# Minibinder design against a Kribbella anti-sigma factor antagonist

The target, an anti-sigma factor antagonist from Kribbella or possibly one domain of it, had the sequence: MTEYAVADAGTTNGVHAVRLCGEVDLTNATDVREAISRIASPDAAVIVIDLTETAYLDSSGIAMLFHLAERLTQRRQTLRIVVPPNSPLRAALDLTTLPQTIPIQPTLE

The starting 77-residue minibinder had the sequence: SSKEEVEKLFREFRKELDKEIKDEEELEAAFDGFINQFMRELRESPENREEIAKAFEKEAEKIAEKVKKFREKRRNQ

Predicted complex (target, then binder):
């Protein structure tokens, strides 16, 4: 199984940030989603997934983000993601429909 | 070079889009394949990440426009 790490990056004003490190592919996408779900506060209005240290995210990882967003919406929570503007991940995500559904911001601010 | 490999991936993807893709499922499968190939190139050449990203950005706008037109055509049918 491809290696990853998920870390609590703090909560401020109803926004809970979770940092995803490493790689996400078919072998671990479900485990990553579950790990994020375990850390994400059910009381936060917004969950932010910080991909700044994400080295690899293929179609399975992108699908995982869509599924997470859908689950959070059912709980009346909103998903946002952080992707640095110079990251190849941002360019790849812009080709998908993901930015139309999940807001992307350059930093945690 | 990594730039040439990214340009090759875009050429192959444009050819696939020019095939008669009939629905959103076929389009999504083509995107999945393209994204996976791009991410593998990036993983295999980490020292060239900035060059690869610039090549991708340069070509991505062309692909986004073709995809927009495909979706507009499908919606009108």
């Amino acid at each position: 199984m491809t290696e990853y790490a998920v870390a609590d990056a703090g909560t401020t004003n109803g926004v809970h940030a979770v940092r995803l490190c490493g790689e996400v592919d078919l072998t671990n996408a479900t485990d990553v989603r579950e790990a994020i779900s375990r850390i994400a506060s059910p009381d936060a209005a917004v969950i932010v997934i910080d991909l700044t240290e994400t080295a690899y995210l293929d179609s399975s990882g992108i699908a995982m983000l869509f599924h997470l967003a859908e689950r959070l919406t059912q709980r009346r929570q909103t998903l946002r993601i952080v992707v640095p503007p110079n990251s190849p991940l941002r360019a790849a995500l812009d080709l998908t429909t993901l930015p139309q559904t999940i807001p992307i911001q350059p930093t945690l601010e | 070079s990594s730039k040439e490999e990214v340009e090759k991936l875009f050429r192959e993807f444009r050819k696939e889009l020019d095939k008669e893709i009939k629905d959103e499922e076929e389009l999504e499968a083509a995107f999945d394949g393209f994204i996976n190939q791009f991410m593998r190139e990036l993983r295999e050449s980490p020292e060239n990440r900035e060059e690869i990203a610039k090549a991708f950005e340069k070509e991505a706008e062309k692909i986004a426009e073709k995809v927009k037109k495909f979706r507009e055509k499908r919606r009108n049918q």

The site combined a largely nonpolar stretch of the target, from Pro88 to Leu95, with the segment from Ala55 to Ile62 and the nearby acids Glu23 and Asp25. The binder's helix 2 lay across this surface, with helix 3 alongside. All structures and binding outcomes described here were computational predictions, not measurements. Each variant was made from, and compared with, the current lead, initially the starting design.

## The Pro88 and Ala92 surface

The first change, Phe38Ile, replaced a helix 2 ring that rested on the target's Pro88 and Ala92. The variant was expected to be a weaker binder, and it could not be placed reliably on the target. A shorter, branched side chain probably covered the proline less well than a flat ring.

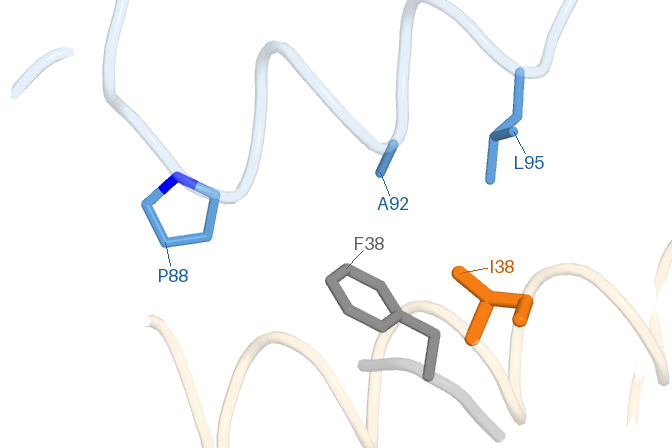
Phe38Ile beside the target's Pro88, Ala92 and Leu95, with the old side chain in gray, the new one in orange and target residues in blue. In every panel, a dashed line is a polar contact in that particular model; only those that persist from model to model count as bonds in the text.

Ala53Leu enlarged a helix 3 residue that also touched the target's Pro88. Predicted binding was about the same, so the lead stood. Leucine kept that contact, but the binder's Phe38, Met39 and Phe56 lost theirs with the target's Pro88, Leu57 and Ala92, respectively. The added bulk seemed to disturb its neighbours without improving the fit.

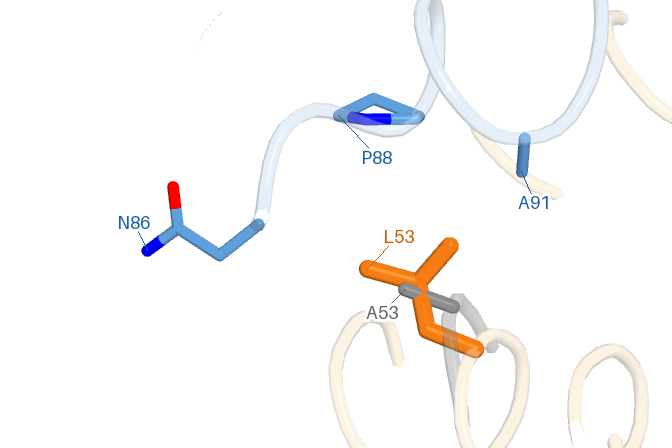
Ala53Leu near the target's Asn86, Pro88 and Ala91.

Arg49Glu reversed the charge of a helix 3 residue that only grazed the target's Ala55 and Pro88. This variant was expected to bind much like the lead and was not adopted. Its placement was uncertain, so it offered only tentative evidence that charge mattered little here.

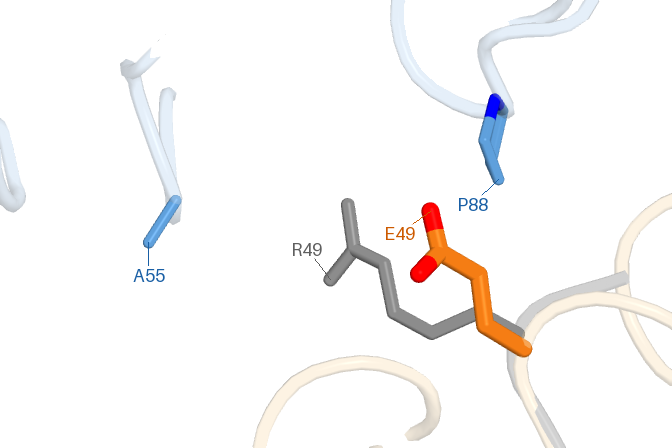
Arg49Glu near the target's Ala55 and Pro88.

Ile35Met + Phe38Gly altered two helix 2 residues that met the target's Ala92, the latter also covering Pro88. A weaker binder was expected, and no dependable arrangement emerged. Glycine removes the ring and tends to destabilize helices, a plausible cause, although the methionine's share could not be separated.

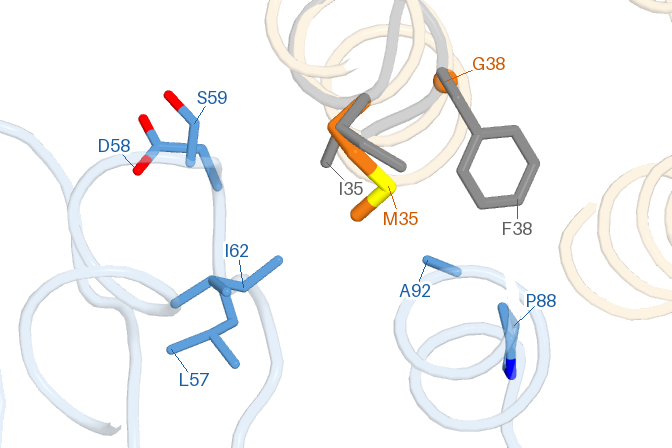
Ile35Met + Phe38Gly, laid onto the earlier design's pose, with the target's Leu57, Asp58, Ser59, Ile62, Pro88 and Ala92.

Ile35Thr then changed the residue against the target's Ala92 on its own. It was expected to be a weaker binder, with its position on the target unresolved. Threonine keeps isoleucine's branching but brings a hydroxyl, which probably suited this nonpolar spot poorly.

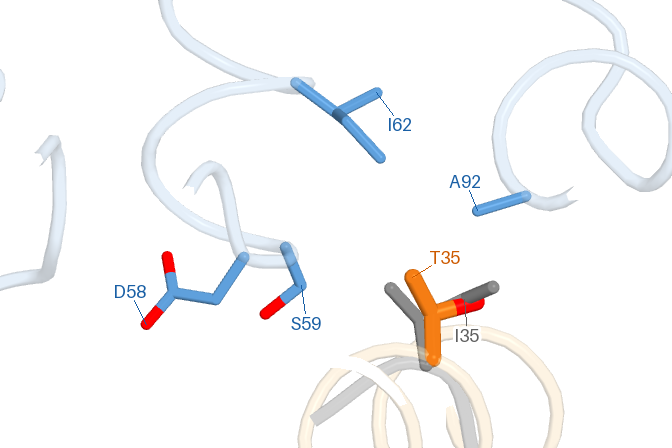
Ile35Thr, laid onto the earlier design's pose, with the target's Asp58, Ser59, Ile62 and Ala92.

## The acidic edge and the Leu95 flank

In Arg43Val + Ala64Ser, the helix 2 arginine had formed a salt bridge with the target's Glu23 and leaned on Tyr56, while the helix 3 alanine had brushed Leu95. The pair was expected to give a weaker binder. No trustworthy complex was obtained, but valine cannot form a salt bridge, making it the likelier cause.

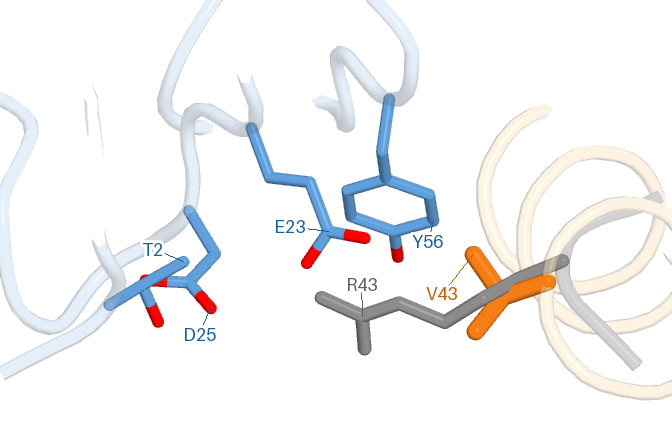
Arg43Val near the target's Thr2, Glu23, Asp25 and Tyr56.

Phe31Trp + Ile35Trp enlarged the helix 2 residues lying against the target's Leu95 and Ala92, respectively. Here the expectation was a weaker binder, without a settled binding mode. Two indole rings may have crowded the interface, though neither was tested alone.

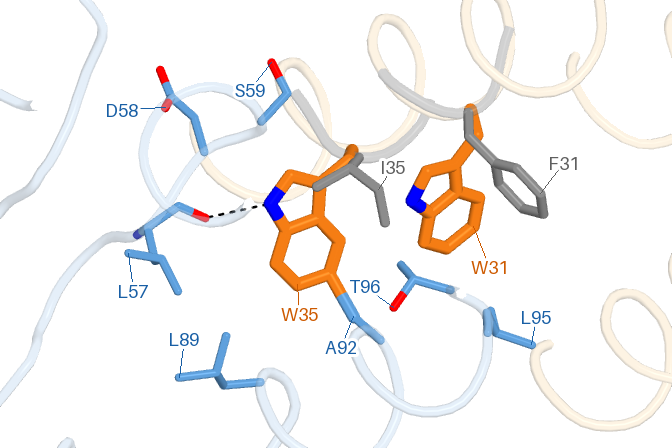
Phe31Trp + Ile35Trp with the target's Leu57, Asp58, Ser59, Leu89, Ala92, Leu95 and Thr96.

Arg43Lys kept a positive charge at the position facing the target's Glu23 and Tyr56. The variant was expected to be a weaker binder, and its placement was unreliable. Charge alone was apparently insufficient: arginine reaches farther, and its flat guanidinium group can both pair with a carboxylate and lie against a ring.

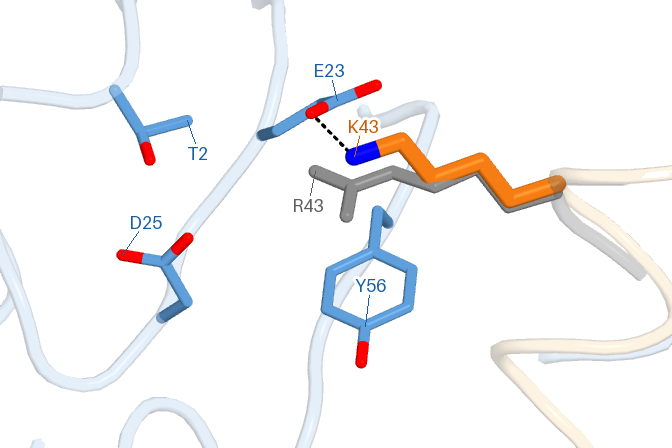
Arg43Lys near the target's Thr2, Glu23, Asp25 and Tyr56.

Arg49Glu + Ala60Leu combined two helix 3 changes, the arginine having skimmed the target's Ala55 and Pro88, and the alanine Leu95. The result was expected to be a weaker binder and could not be positioned with confidence. Since Arg49Glu alone had been roughly neutral, the leucine was the probable cause, perhaps through lack of room beside the target's Leu95.

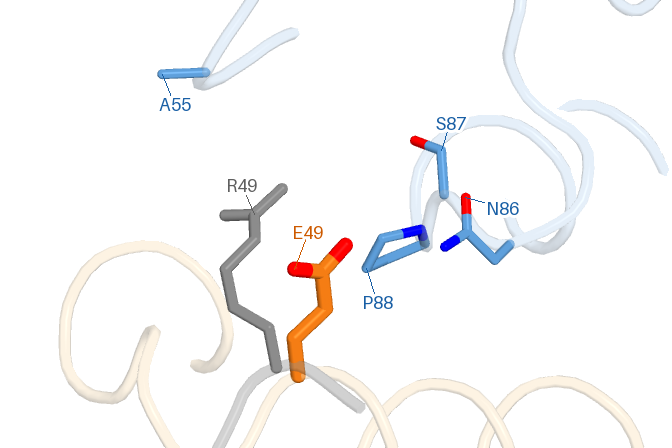
Arg49Glu, laid onto the earlier design's pose, with the target's Ala55, Asn86, Ser87 and Pro88.

Arg43Gln put a neutral amide in place of the arginine contacting the target's Glu23 and Tyr56. A weaker binder was expected, again without a credible complex. Glutamine can donate hydrogen bonds, but it presumably lacked the reach and charge that this edge favored.

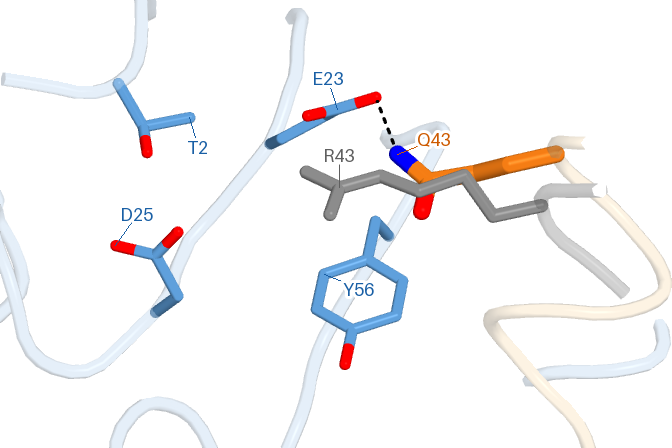
Arg43Gln near the target's Thr2, Glu23, Asp25 and Tyr56.

## The central face of helix 2

Phe38Tyr added a hydroxyl to the ring over the target's Pro88 and Ala92. This variant was expected to be a stronger binder and became the current lead. Tyrosine preserved both contacts and hydrogen-bonded to the backbone of Pro88, while the binder's Glu57 came against the target's Ala91. The gain probably came from adding a polar anchor without giving up the ring.

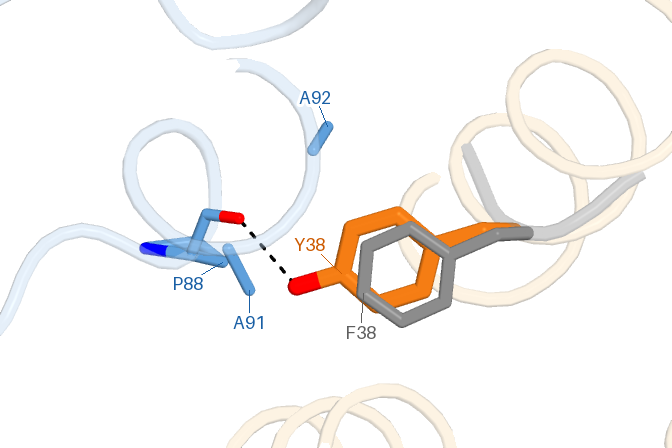
Phe38Tyr with the target's Pro88, Ala91 and Ala92.

Met39Trp replaced a side chain nestled among the target's Tyr56, Leu57 and Leu89. It was expected to be a much weaker binder, and no convincing placement was found. Flexible methionine can follow the shape of a recess that a broad, rigid indole probably could not enter.

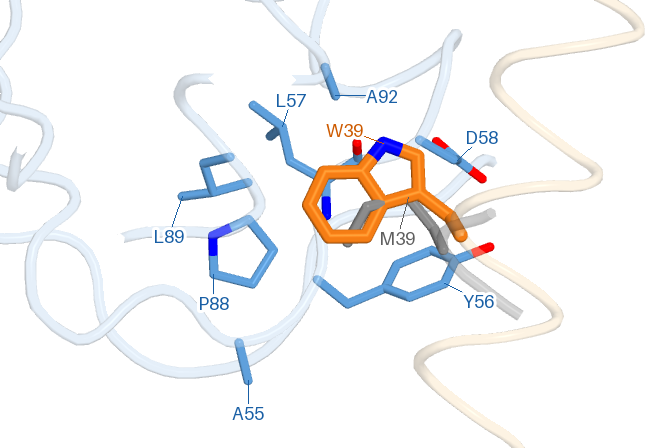
Met39Trp with the target's Ala55, Tyr56, Leu57, Asp58, Pro88, Leu89 and Ala92.

In Phe34Val + Asn36Asp, the phenylalanine had rested on the target's Leu95, and the asparagine had hydrogen-bonded to the side chain and backbone of Ser59. A much stronger binder was expected, and both changes joined Tyr38 in the current lead. Valine made only marginal contact with Leu95, while aspartate kept the Ser59 bonds despite lying near the target's like-charged Asp58. The binder's Ile35 and Met39 gained contact with Asp58, and its Glu57 left Ala91.

A carboxylate may have accepted the hydrogen bonds more strongly, or the smaller valine may have let the helix settle. The contacts did not fully explain so large a gain, and neither change was isolated.

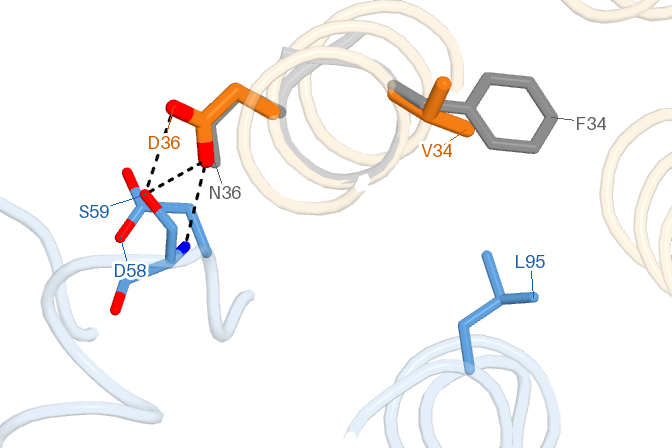
Phe34Val + Asn36Asp with the target's Asp58, Ser59 and Leu95.

Glu28Arg + Ile35Thr changed a glutamate with no consistent target contact and an isoleucine that now touched the target's Asp58, Ile62, Ala92 and Leu95. The variant was expected to be a much weaker binder, with an undetermined binding mode. This agreed with the earlier cost of threonine at position 35, although the charge reversal may have added to it.

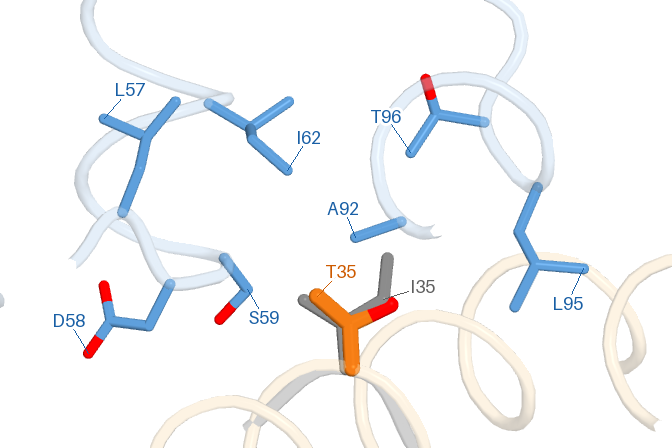
Ile35Thr, laid onto the earlier design's pose, with the target's Leu57, Asp58, Ser59, Ile62, Ala92, Leu95 and Thr96.

Asp32Leu + Ile35Val changed the same isoleucine along with an aspartate lying against the target's Ser59. The pair was expected to make a stronger binder and was carried into the current lead. Leucine touched both Ser59 and Ile62, whereas valine retained only Ala92. The binder's Glu28 now met the target's Thr96 and hydrogen-bonded to the side chain and backbone of Thr97, while Met39 lost contact with Asp58.

Leucine may have taken over the covering of Ile62, with valine keeping position 35 nonpolar, as threonine had not. Their separate contributions remained unknown.

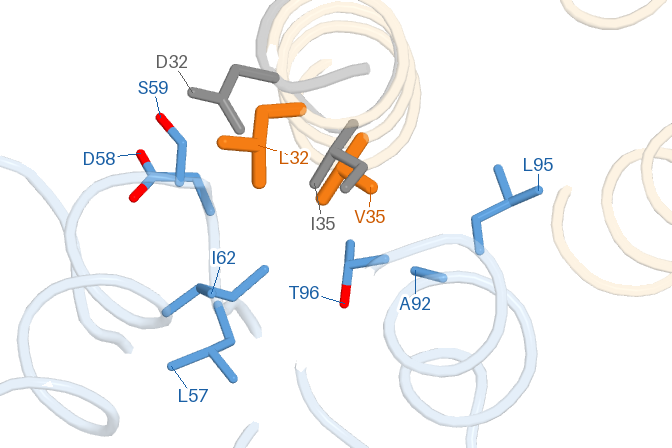
Asp32Leu + Ile35Val with the target's Leu57, Asp58, Ser59, Ile62, Ala92, Leu95 and Thr96.

## Helix 3 and the rim of the site

Ala53Leu was revisited in this lead, where the alanine still touched the target's Pro88. The variant was expected to be a weaker binder. Leucine made only glancing contact with the target's Asn86, Pro88 and Ala91, and the binder's Arg49 lost a hydrogen bond that it had by then formed with the backbone of the target's Ala55. In both backgrounds, the bulk seemed to cost neighbouring contacts.

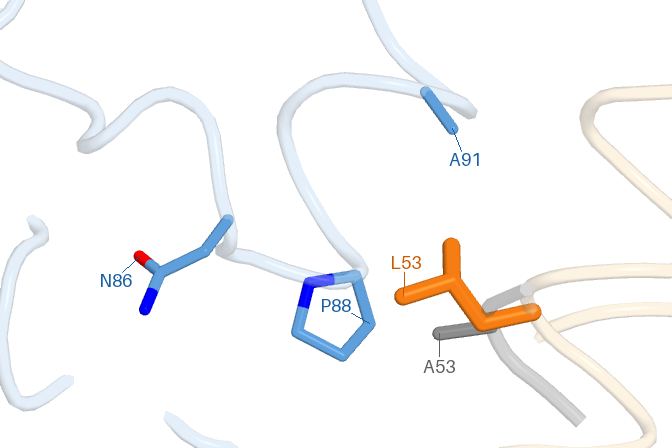
Ala53Leu in the newer background, near the target's Asn86, Pro88 and Ala91.

Arg43Tyr replaced an arginine that now formed salt bridges with the target's Glu23 and Asp25 while resting on Tyr56. The expectation was a weaker binder. Tyrosine maintained the contact with Tyr56 but lost the salt bridges, suggesting that covering the ring could not replace pairing with the acids.

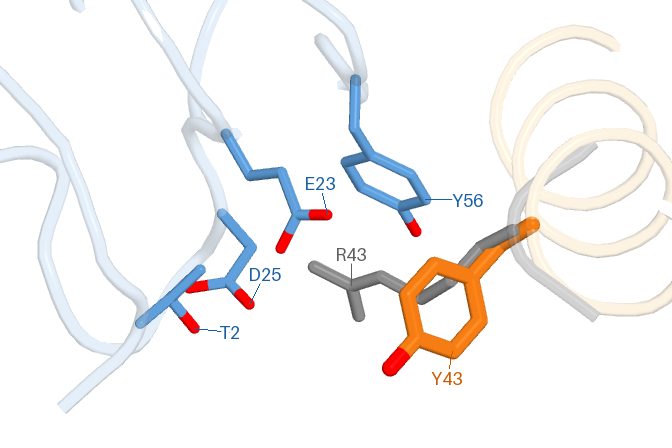
Arg43Tyr near the target's Thr2, Glu23, Asp25 and Tyr56.

Asn48Glu + Glu57Leu changed a loop residue with no lasting target contact and a helix 3 glutamate that was again touching the target's Ala91. The variant was expected to be a comparable binder, and the lead was retained. Glu48 stayed clear of the target and Leu57 of the binder kept the Ala91 contact, so both positions appeared tolerant of these changes.

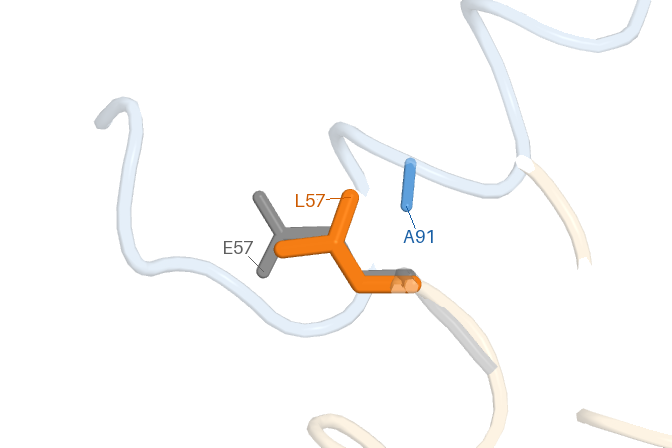
Glu57Leu beside the target's Ala91.

Phe10Pro + Arg43His altered a helix 1 residue that lightly touched the target's Leu95, together with the arginine engaging Glu23, Asp25 and Tyr56. A much weaker binder was expected, and the complex could not be modelled with confidence. Proline may have disrupted helix 1, and the short, mostly neutral histidine was unlikely to sustain the salt bridges. Either could have contributed.

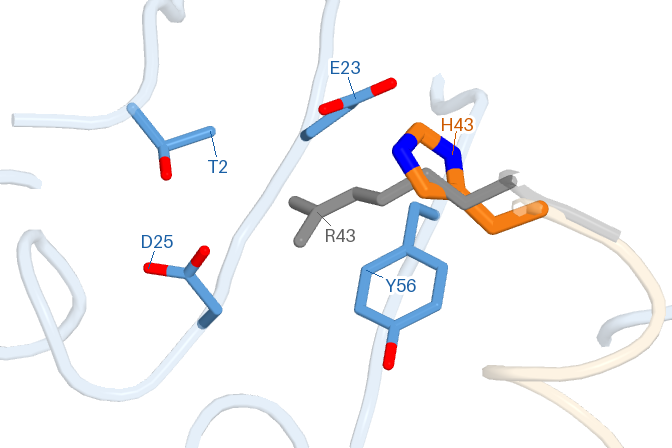
Arg43His near the target's Thr2, Glu23, Asp25 and Tyr56.

## What the target wants from a binder

The best design carried Asp32Leu + Phe34Val + Ile35Val + Asn36Asp + Phe38Tyr. It had a confidently predicted interface and was expected to be a much stronger binder than the starting design.

Its sequence was: SSKEEVEKLFREFRKELDKEIKDEEELEAAFLGVVDQYMRELRESPENREEIAKAFEKEAEKIAEKVKKFREKRRNQ

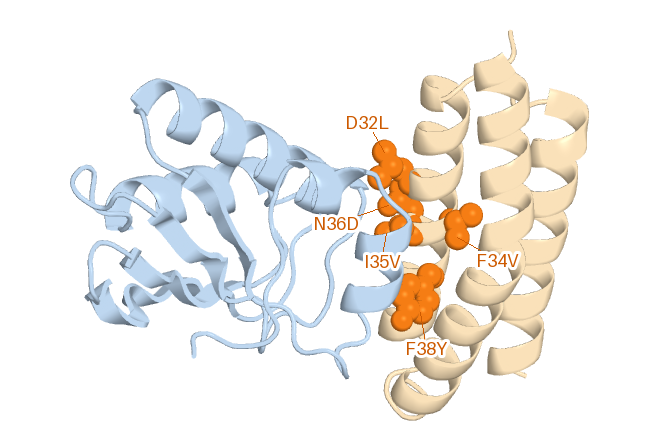
The whole final complex, with the target in pale blue, the binder in pale orange and side chains differing from the start as orange spheres.

The predictions favored a nonpolar centre carried by helix 2. Position 38 suited an aromatic ring over the target's Pro88 and Ala92, preferably tyrosine with its bond to the backbone. Position 39 suited flexible methionine among the target's Tyr56, Leu57 and Leu89, and position 35 a modest, branched, nonpolar residue. Leu32 and Val34 were favored as members of paired changes. The binder's Phe31, Leu42 and Phe56 completed the cover over the target's Pro88 to Leu95, but were never varied alone.

Around this centre, the predictions favored specific polar partners. Arginine at position 43, facing the target's Glu23 and Asp25, outperformed every replacement tried, including lysine. Aspartate at 36 bonded to the target's Ser59, and glutamate at 28 to Thr97, though neither contribution was isolated.

The predictions argued against losing Arg43 or the ring at 38, and against threonine at 35 or tryptophan at 39. Leucine at 53 was neutral at best. Evidence from combined changes also discouraged tryptophans at 31 and 35, leucine at 60 and proline within helix 1.